Engineer: The target is a bacterial ASCH domain-containing protein: MEDLFDEEPKNFIISIKPNYALKIIDGVKTVELRRRFPVDNIKGGKVIVYASSPIKEIIGYAIIESVEKLSVAKLWRKYNKEACVEKDFFNTYFEGVEEGYAVSLSHPVKLELPIDVKSLEKKYKISAPQSYCYASAKILKAIGV

The starting design is a 66-residue minibinder: QRQEARSAILQELRRILLALQDIFADELDKREEENGDGDDEDDEAAEFLYRIIYLLIRAVDDALRQ

The two are predicted to dock like this:
Amino acid sequence: MEDLFDEEPKNFIISIKPNYALKIIDGVKTVELRRRFPVDNIKGGKVIVYASSPIKEIIGYAIIESVEKLSVAKLWRKYNKEACVEKDFFNTYFEGVEEGYAVSLSHPVKLELPIDVKSLEKKYKISAPQSYCYASAKILKAIGV
Amino acid sequence: QRQEARSAILQELRRILLALQDIFADELDKREEENGDGDDEDDEAAEFLYRIIYLLIRAVDDALRQ
């Protein structure tokens, strides 16, 4: 019998600096590192990529393959290359925490027509997240998923 | 033959533009930390250049699809 607590995977909109956002959509950056990220019911979910200021657009999405909670030291050793992150930036980002999260991504899809933040706010009533938020069915339909 | 050479040139140009964007991203981060208000005219110029590089990357992507 299927476990009734296993629901459909959650979908997210993440805010990320534009240069890293492009690397995700290119398939070069296959791991996103976070101080906090949900671990329940997320494998197979979509991560909608919002390239932050000064671009301010949804540019594509990718599929979550896994999320691992690891010590900061292990995050660097295992994923620094796949995260496309420099040591100084990594150390500053994880300052003050002992563990973080590696979000493994696959199947990146680039939107032909990006969705700017004004369209998000007017048409979909969504504010751009500071870090991440859950994606509604409405925005998923808008990007063709 | 010519299509393969064109594609290789466009891909190399794209790589260069991405490298430039990494440099400008670092510069923008340093300016935000030091200034904090975002009304600096130099900050507006840096953001404009960053957006121009992004648009160039988009144009290269369009050319690669042809």

Where do they meet?

Analyst: Every structure and outcome here is computed, and none is measured. On the binder's first helix, L18 rests against target L22, while R14, D22 and D29 form salt bridges with target D26, K23 and K17, respectively. On the second, Y50 and Y54 together cover the target's nonpolar P18, L22, P54 and I55. Further along, binder R58 reaches target E112 and P114, and D61 pairs with target K110.

Engineer: How would changing the binder's Y to M at position 54 and D to K at position 61 affect the interaction?

Analyst: It is predicted to weaken it. Y54 touches target L22 and I55 and hydrogen-bonds to target E57, whereas the mutant has no reliable placement. Losing the ring could hurt, as could putting a positive charge beside target K110, but the effects cannot be separated.

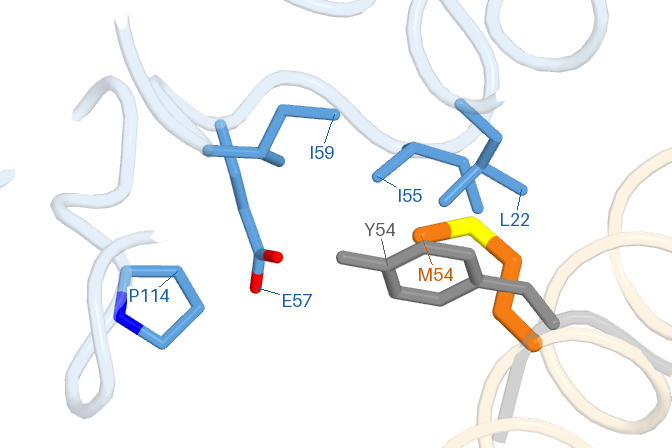
Y to M at position 54, overlaid on the earlier pose, with the old side chain gray, the new one orange, and target L22, I55 and E57 blue. Dashes in these pictures mark polar contacts in a single prediction; only those that persist from model to model count as bonds in the text.

Engineer: Where does D to W at position 22 stand relative to the starting design?

Analyst: Behind it in predicted binding. The aspartate hydrogen-bonds to target N19 besides pairing with K23. The mutant's pose is uncertain, but a bulky, neutral ring presumably cannot replace those polar contacts.

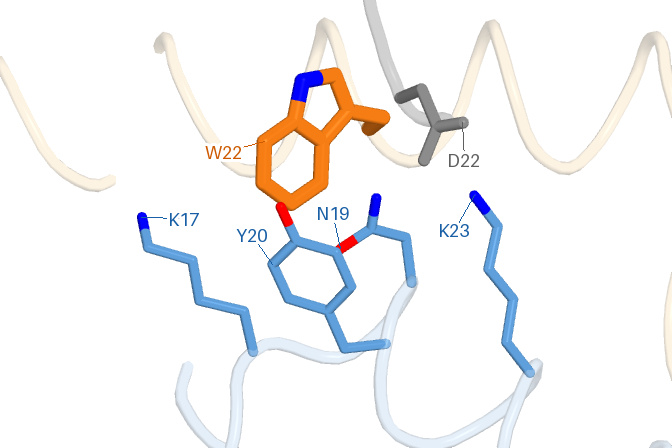
D to W at position 22, with target K17, N19 and K23.

Engineer: Should R to T at position 58 be considered a gain of binding?

Analyst: No, it is expected to lose binding. R58 lies against target P114 and hydrogen-bonds to the backbone of target E112. Threonine is probably too short to do the same, though no dependable pose confirms that.

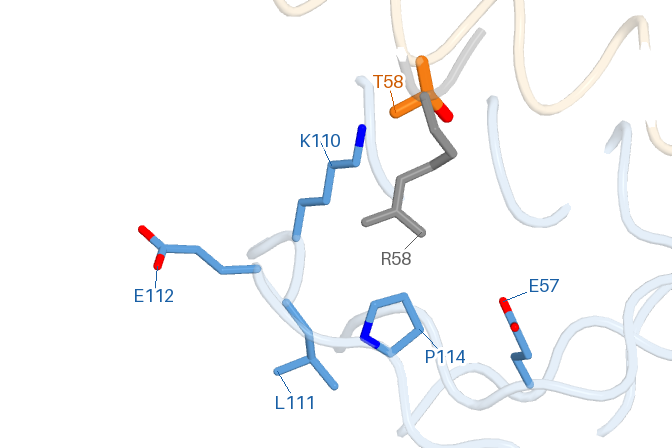
R to T at position 58, with target E57, E112 and P114.

Engineer: What would Q to I at position 21 do to the interaction?

Analyst: It would greatly strengthen it, by prediction. Glutamine only grazes target N19 and L22, while isoleucine packs against both. Binder A25 also settles on target N19, and binder R65 no longer sits near the like-charged target K110. A nonpolar side chain seems to seat this helix better. This mutant becomes the working design.

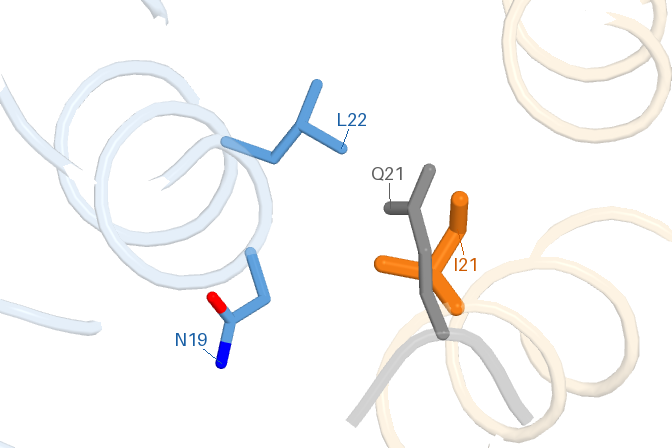
Q to I at position 21, with target N19 and L22.

Engineer: Where does D to R at position 62 stand against that design?

Analyst: About level in computed binding, so it is not kept. Neither residue makes lasting contact with the target, which may be why reversing the charge matters little.

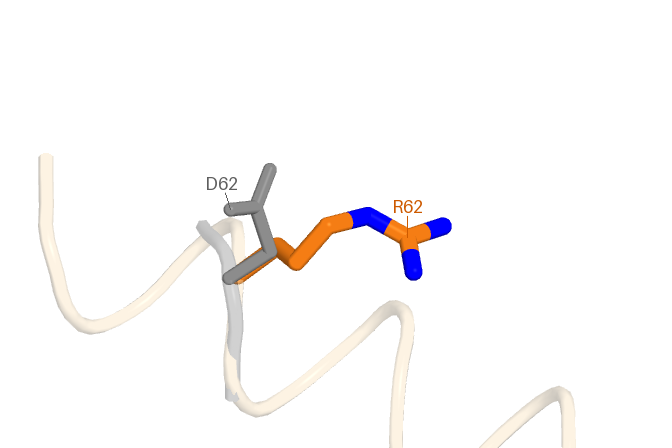
D to R at position 62, with no target residue near enough to draw.

Engineer: Is I to Y at position 21, with I to V at position 57, a gain?

Analyst: No, a large loss is predicted, with no trustworthy pose. Binder I21 fits against target N19 and L22, and binder I57 just brushes that leucine. Tyrosine may fit poorly and valine may fall short, but neither is tested alone.

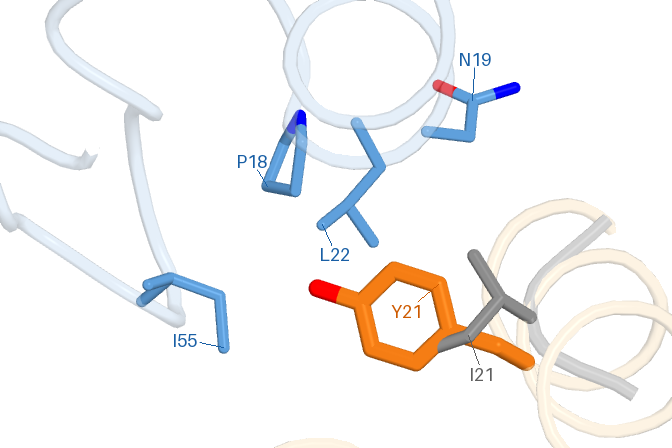
I to Y at position 21, with target P18, N19 and L22.

Engineer: How would L to N at position 18 change the interaction?

Analyst: It is predicted to weaken it. Leucine leans on target L22, while asparagine holds no stable contact. New contacts appear elsewhere, including binder R51 on target I55, but A25 leaves target N19 and Y54 loses its hydrogen bond to target E57. A short polar side chain is probably a poor partner for the target's leucine.

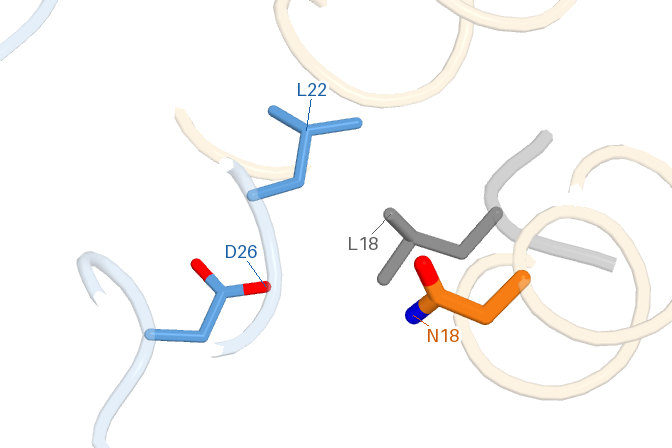
L to N at position 18, with target L22 and D26.

Engineer: Where does I to H at position 21, with R to F at position 58, stand?

Analyst: Far behind the working design in predicted binding, and its placement is unclear. In the working design, R58 forms a salt bridge with target E57, which phenylalanine cannot make. Histidine also brings polarity where I21 meets target L22. Either could contribute.

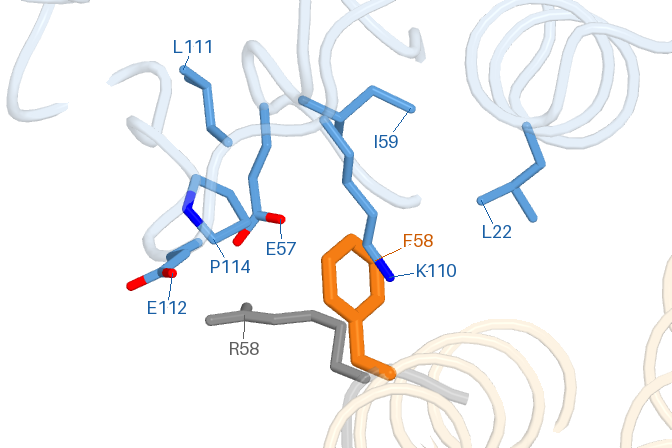
R to F at position 58, with target E57, E112 and P114.

Engineer: Does I to L at position 21 count as a gain?

Analyst: Yes, it gains predicted binding and is carried forward. Leucine stays on target N19 but gives up target L22, which binder I57 now covers. Y54 picks up target P18 and loses its hydrogen bond to target E57, and A25 slips off target N19. The different branching may let the helices settle better, though these trades do not clearly explain the gain.

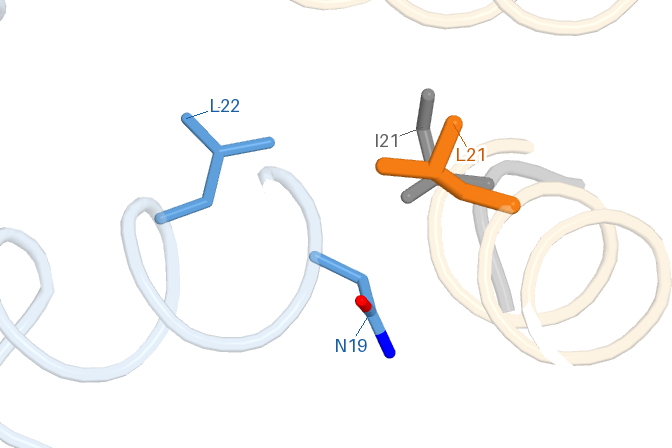
I to L at position 21, with target N19 and L22.

Engineer: What would L to I at position 21, Y to F at position 54 and R to A at position 65 do together?

Analyst: They likely wouldn't change modelled binding, so the working design stays. Position 21 still meets target N19, F54 adds target I59, and binder E47 loses target P54. R65 has only a glancing contact with target E112 to give up. Gains and losses may cancel.

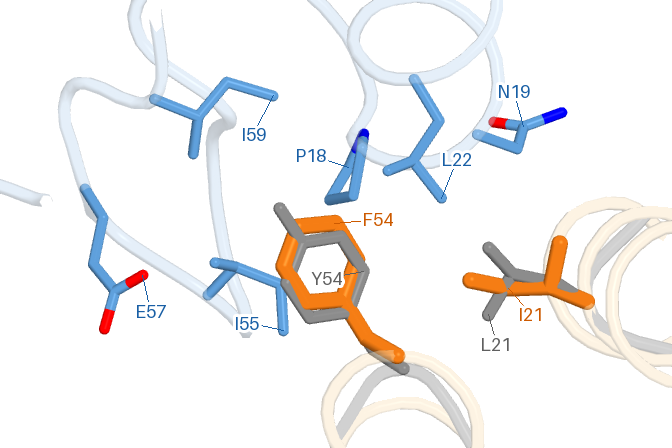
Y to F at position 54 and L to I at position 21, with target N19, L22, I55 and I59.

Engineer: How does E to R at position 47, with R to A at position 65, compare?

Analyst: Roughly level in predicted binding, and it is not adopted. Position 47 goes from resting on target P54 to skimming it, and A65 has no persistent contact. Neither original charge appears essential.

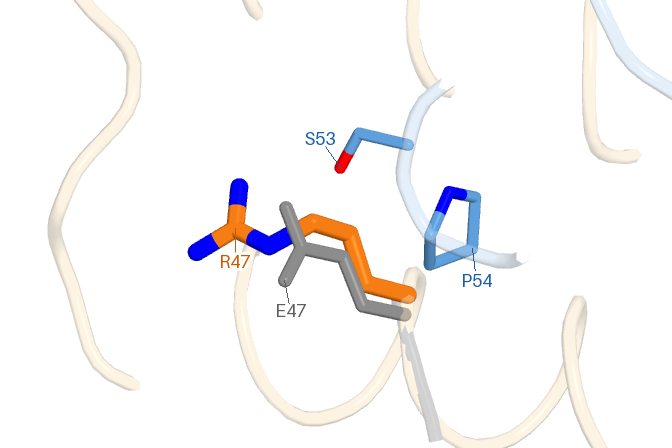
E to R at position 47, with target S53 and P54.

Engineer: Is Y to F at position 54 a gain by itself?

Analyst: No, the computed effect is about neutral, and tyrosine stays. Phenylalanine keeps target P18, L22 and I55 and adds I59, suggesting that the hydroxyl is dispensable while the ring remains.

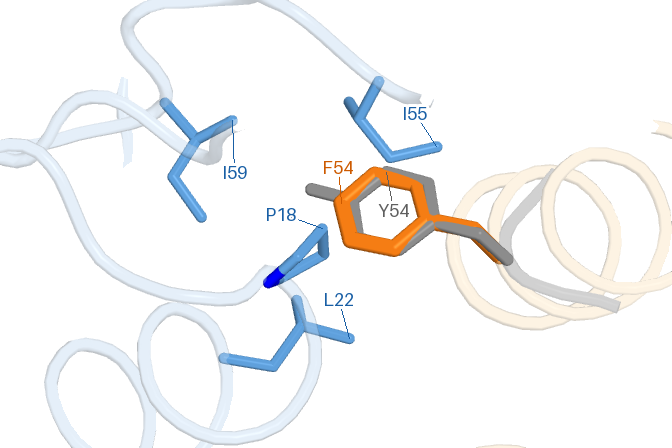
Y to F at position 54, with target P18, L22, I55 and I59.

Engineer: How would Y to W at position 50 and Y to H at position 54 affect the interaction?

Analyst: They are predicted to weaken it sharply, leaving no reliable pose. Y50 lies on target P18 and P54 and hydrogen-bonds to the backbone of target N19. Tryptophan may crowd that spot, or histidine may be too polar for the patch beneath Y54.

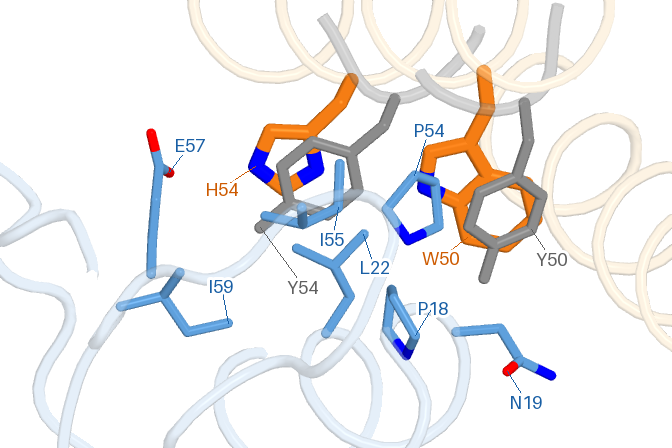
Y to W at position 50 and Y to H at position 54, with target P18, N19, L22, P54 and I55.

Engineer: Where does Y to R at position 54 stand?

Analyst: Far behind in expected binding. The mutant cannot be placed with confidence, but the likely cost is trading a ring that covers target P18, L22 and I55 for a flexible chain whose charge is hard to bury.

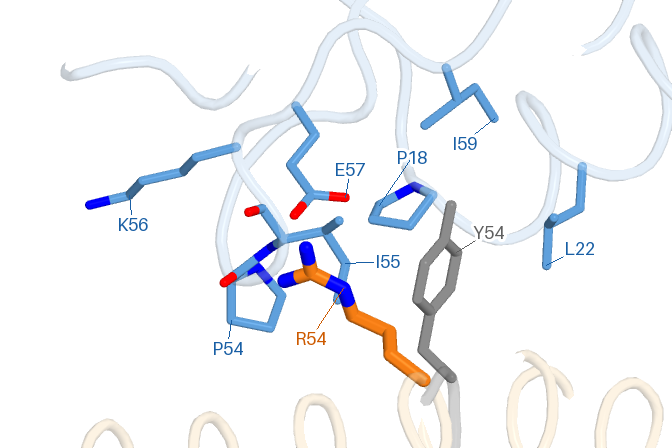
Y to R at position 54, overlaid on the earlier pose, with target P18, L22, I55 and E57.

Engineer: Should I to A at position 23, with R to A at position 65, be called a gain?

Analyst: No, predicted binding is about unchanged, and neither is kept. Position 23 has no regular target contact before or after, and R65 only brushes target E112, so trimming them probably removes little.

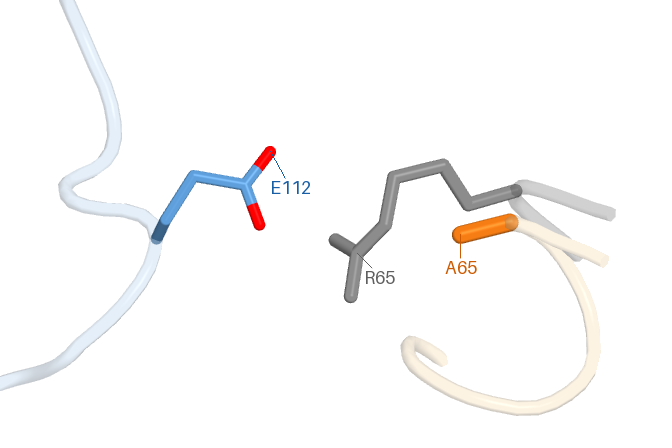
R to A at position 65, with target E112.

Engineer: What would E to V at position 47, Y to M at position 54 and R to H at position 65 do?

Analyst: They would greatly weaken modelled binding, with no clear pose. Losing the ring over target P18, L22 and I55 is a plausible cause, since positions 47 and 65 tolerate other mutations, but methionine is not tested alone.

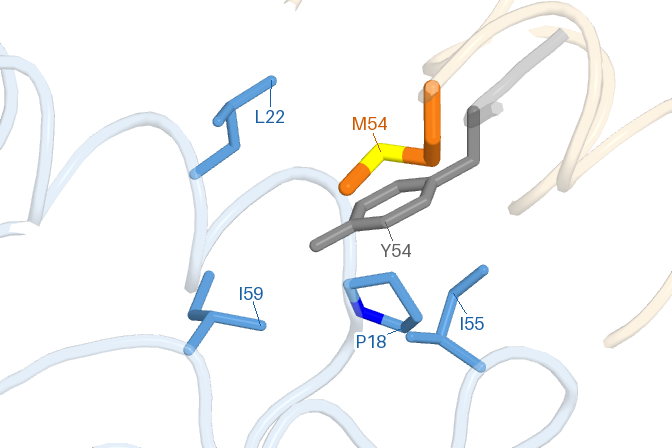
Y to M at position 54, with target P18, L22 and I55.

Engineer: Where do L to Y at position 21, D to Q at position 29 and E to K at position 47 leave the binder?

Analyst: Far behind in predicted binding. Y21 spreads over target P18, N19 and L22, but Y54 loses target P18 and I57 loses target L22. Q29 gives up the salt bridge to target K17, only grazing it and F89, while K47 still meets target P54. Tyrosine may displace the second helix, and the lost bridge may add to the cost.

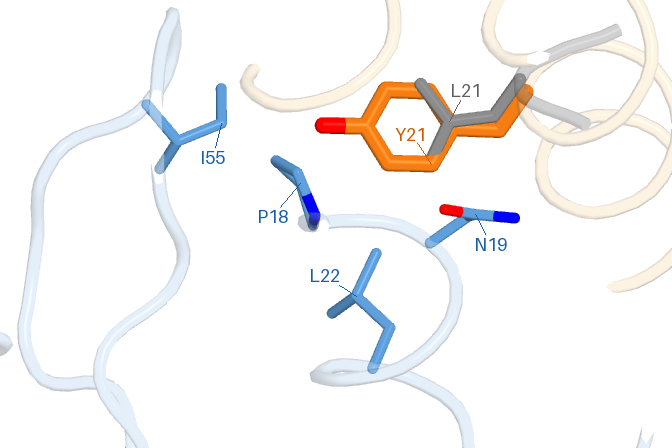
L to Y at position 21, with target P18, N19 and L22.

Engineer: Is D to F at position 29, with E to Q at position 33 and R to A at position 51, a gain?

Analyst: Yes, a gain is predicted, and all three join the working design. F29 trades the bridge to target K17 for packing against target D88, F89 and T92. Position 33 still just skims target T92. A51 rests on target P54, replacing arginine's hydrogen bond to that backbone and its contact with target I55. The new aromatic packing may outweigh the lost bridge, but no mutation can be credited alone.

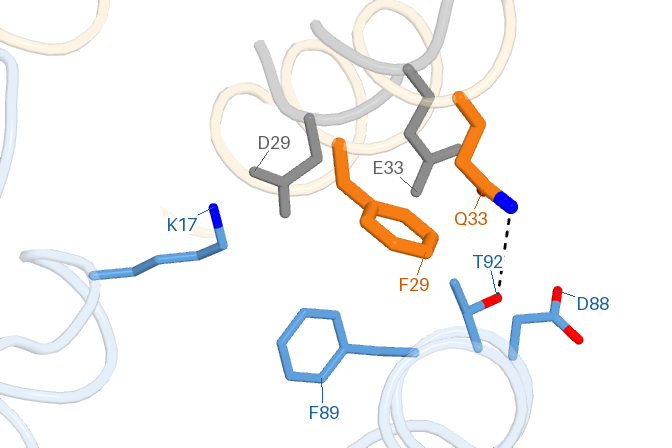
D to F at position 29 and E to Q at position 33, with target K17, D88, F89 and T92.

Engineer: How would L to M at position 18 and D to R at position 26 change the interaction?

Analyst: They are expected to strengthen it, and both are kept. Methionine retains target L22 and also reaches K23. The binder's D26 has no steady partner, whereas R26 forms salt bridges with target E86 and D88. Longer nonpolar reach and complementary charge could each help.

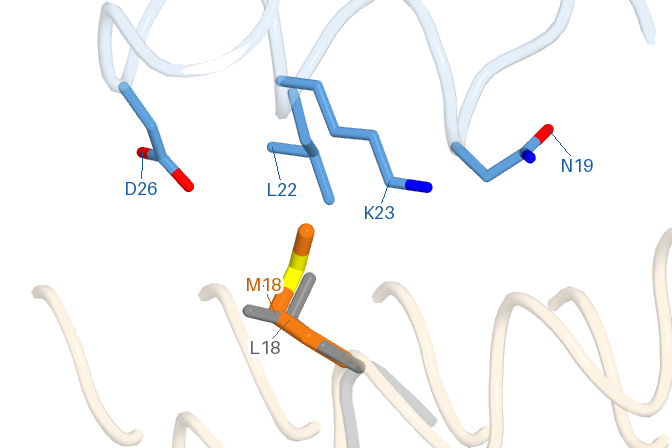
L to M at position 18, with target L22 and K23.

Engineer: Which design is best overall?

Analyst: That last mutant, with a confidently modelled interface and predicted binding far ahead of the start: QRQEARSAILQELRRILMALLDIFARELFKREQENGDGDDEDDEAAEFLYAIIYLLIRAVDDALRQ

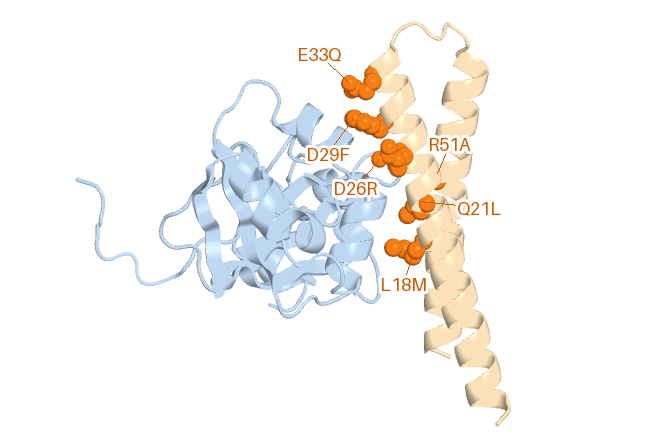
The final complex, with the target pale blue, the binder pale orange and side chains that differ from the start as orange spheres.

Engineer: What does this target want from a binder?

Analyst: The predictions favor nonpolar cover around target P18, N19, L22 and I55. That means leucine or isoleucine at binder position 21, methionine or leucine at 18, and tyrosine or phenylalanine at 54, alongside Y50 and I57. Around this core, the best design matches charges: binder R14 with target D26, D22 with target K23, R26 with target E86 and D88, R58 with target E57, and D61 with target K110. Binder F29 extends the packing to target F89, though it, M18 and R26 are supported only in combinations.

The predictions argue against asparagine at binder position 18, tryptophan at 22, arginine at 54 and threonine at 58. Less certainly, they disfavor tyrosine or histidine at 21 and methionine or histidine at 54. Binder positions 23, 47, 62 and 65 appear more forgiving.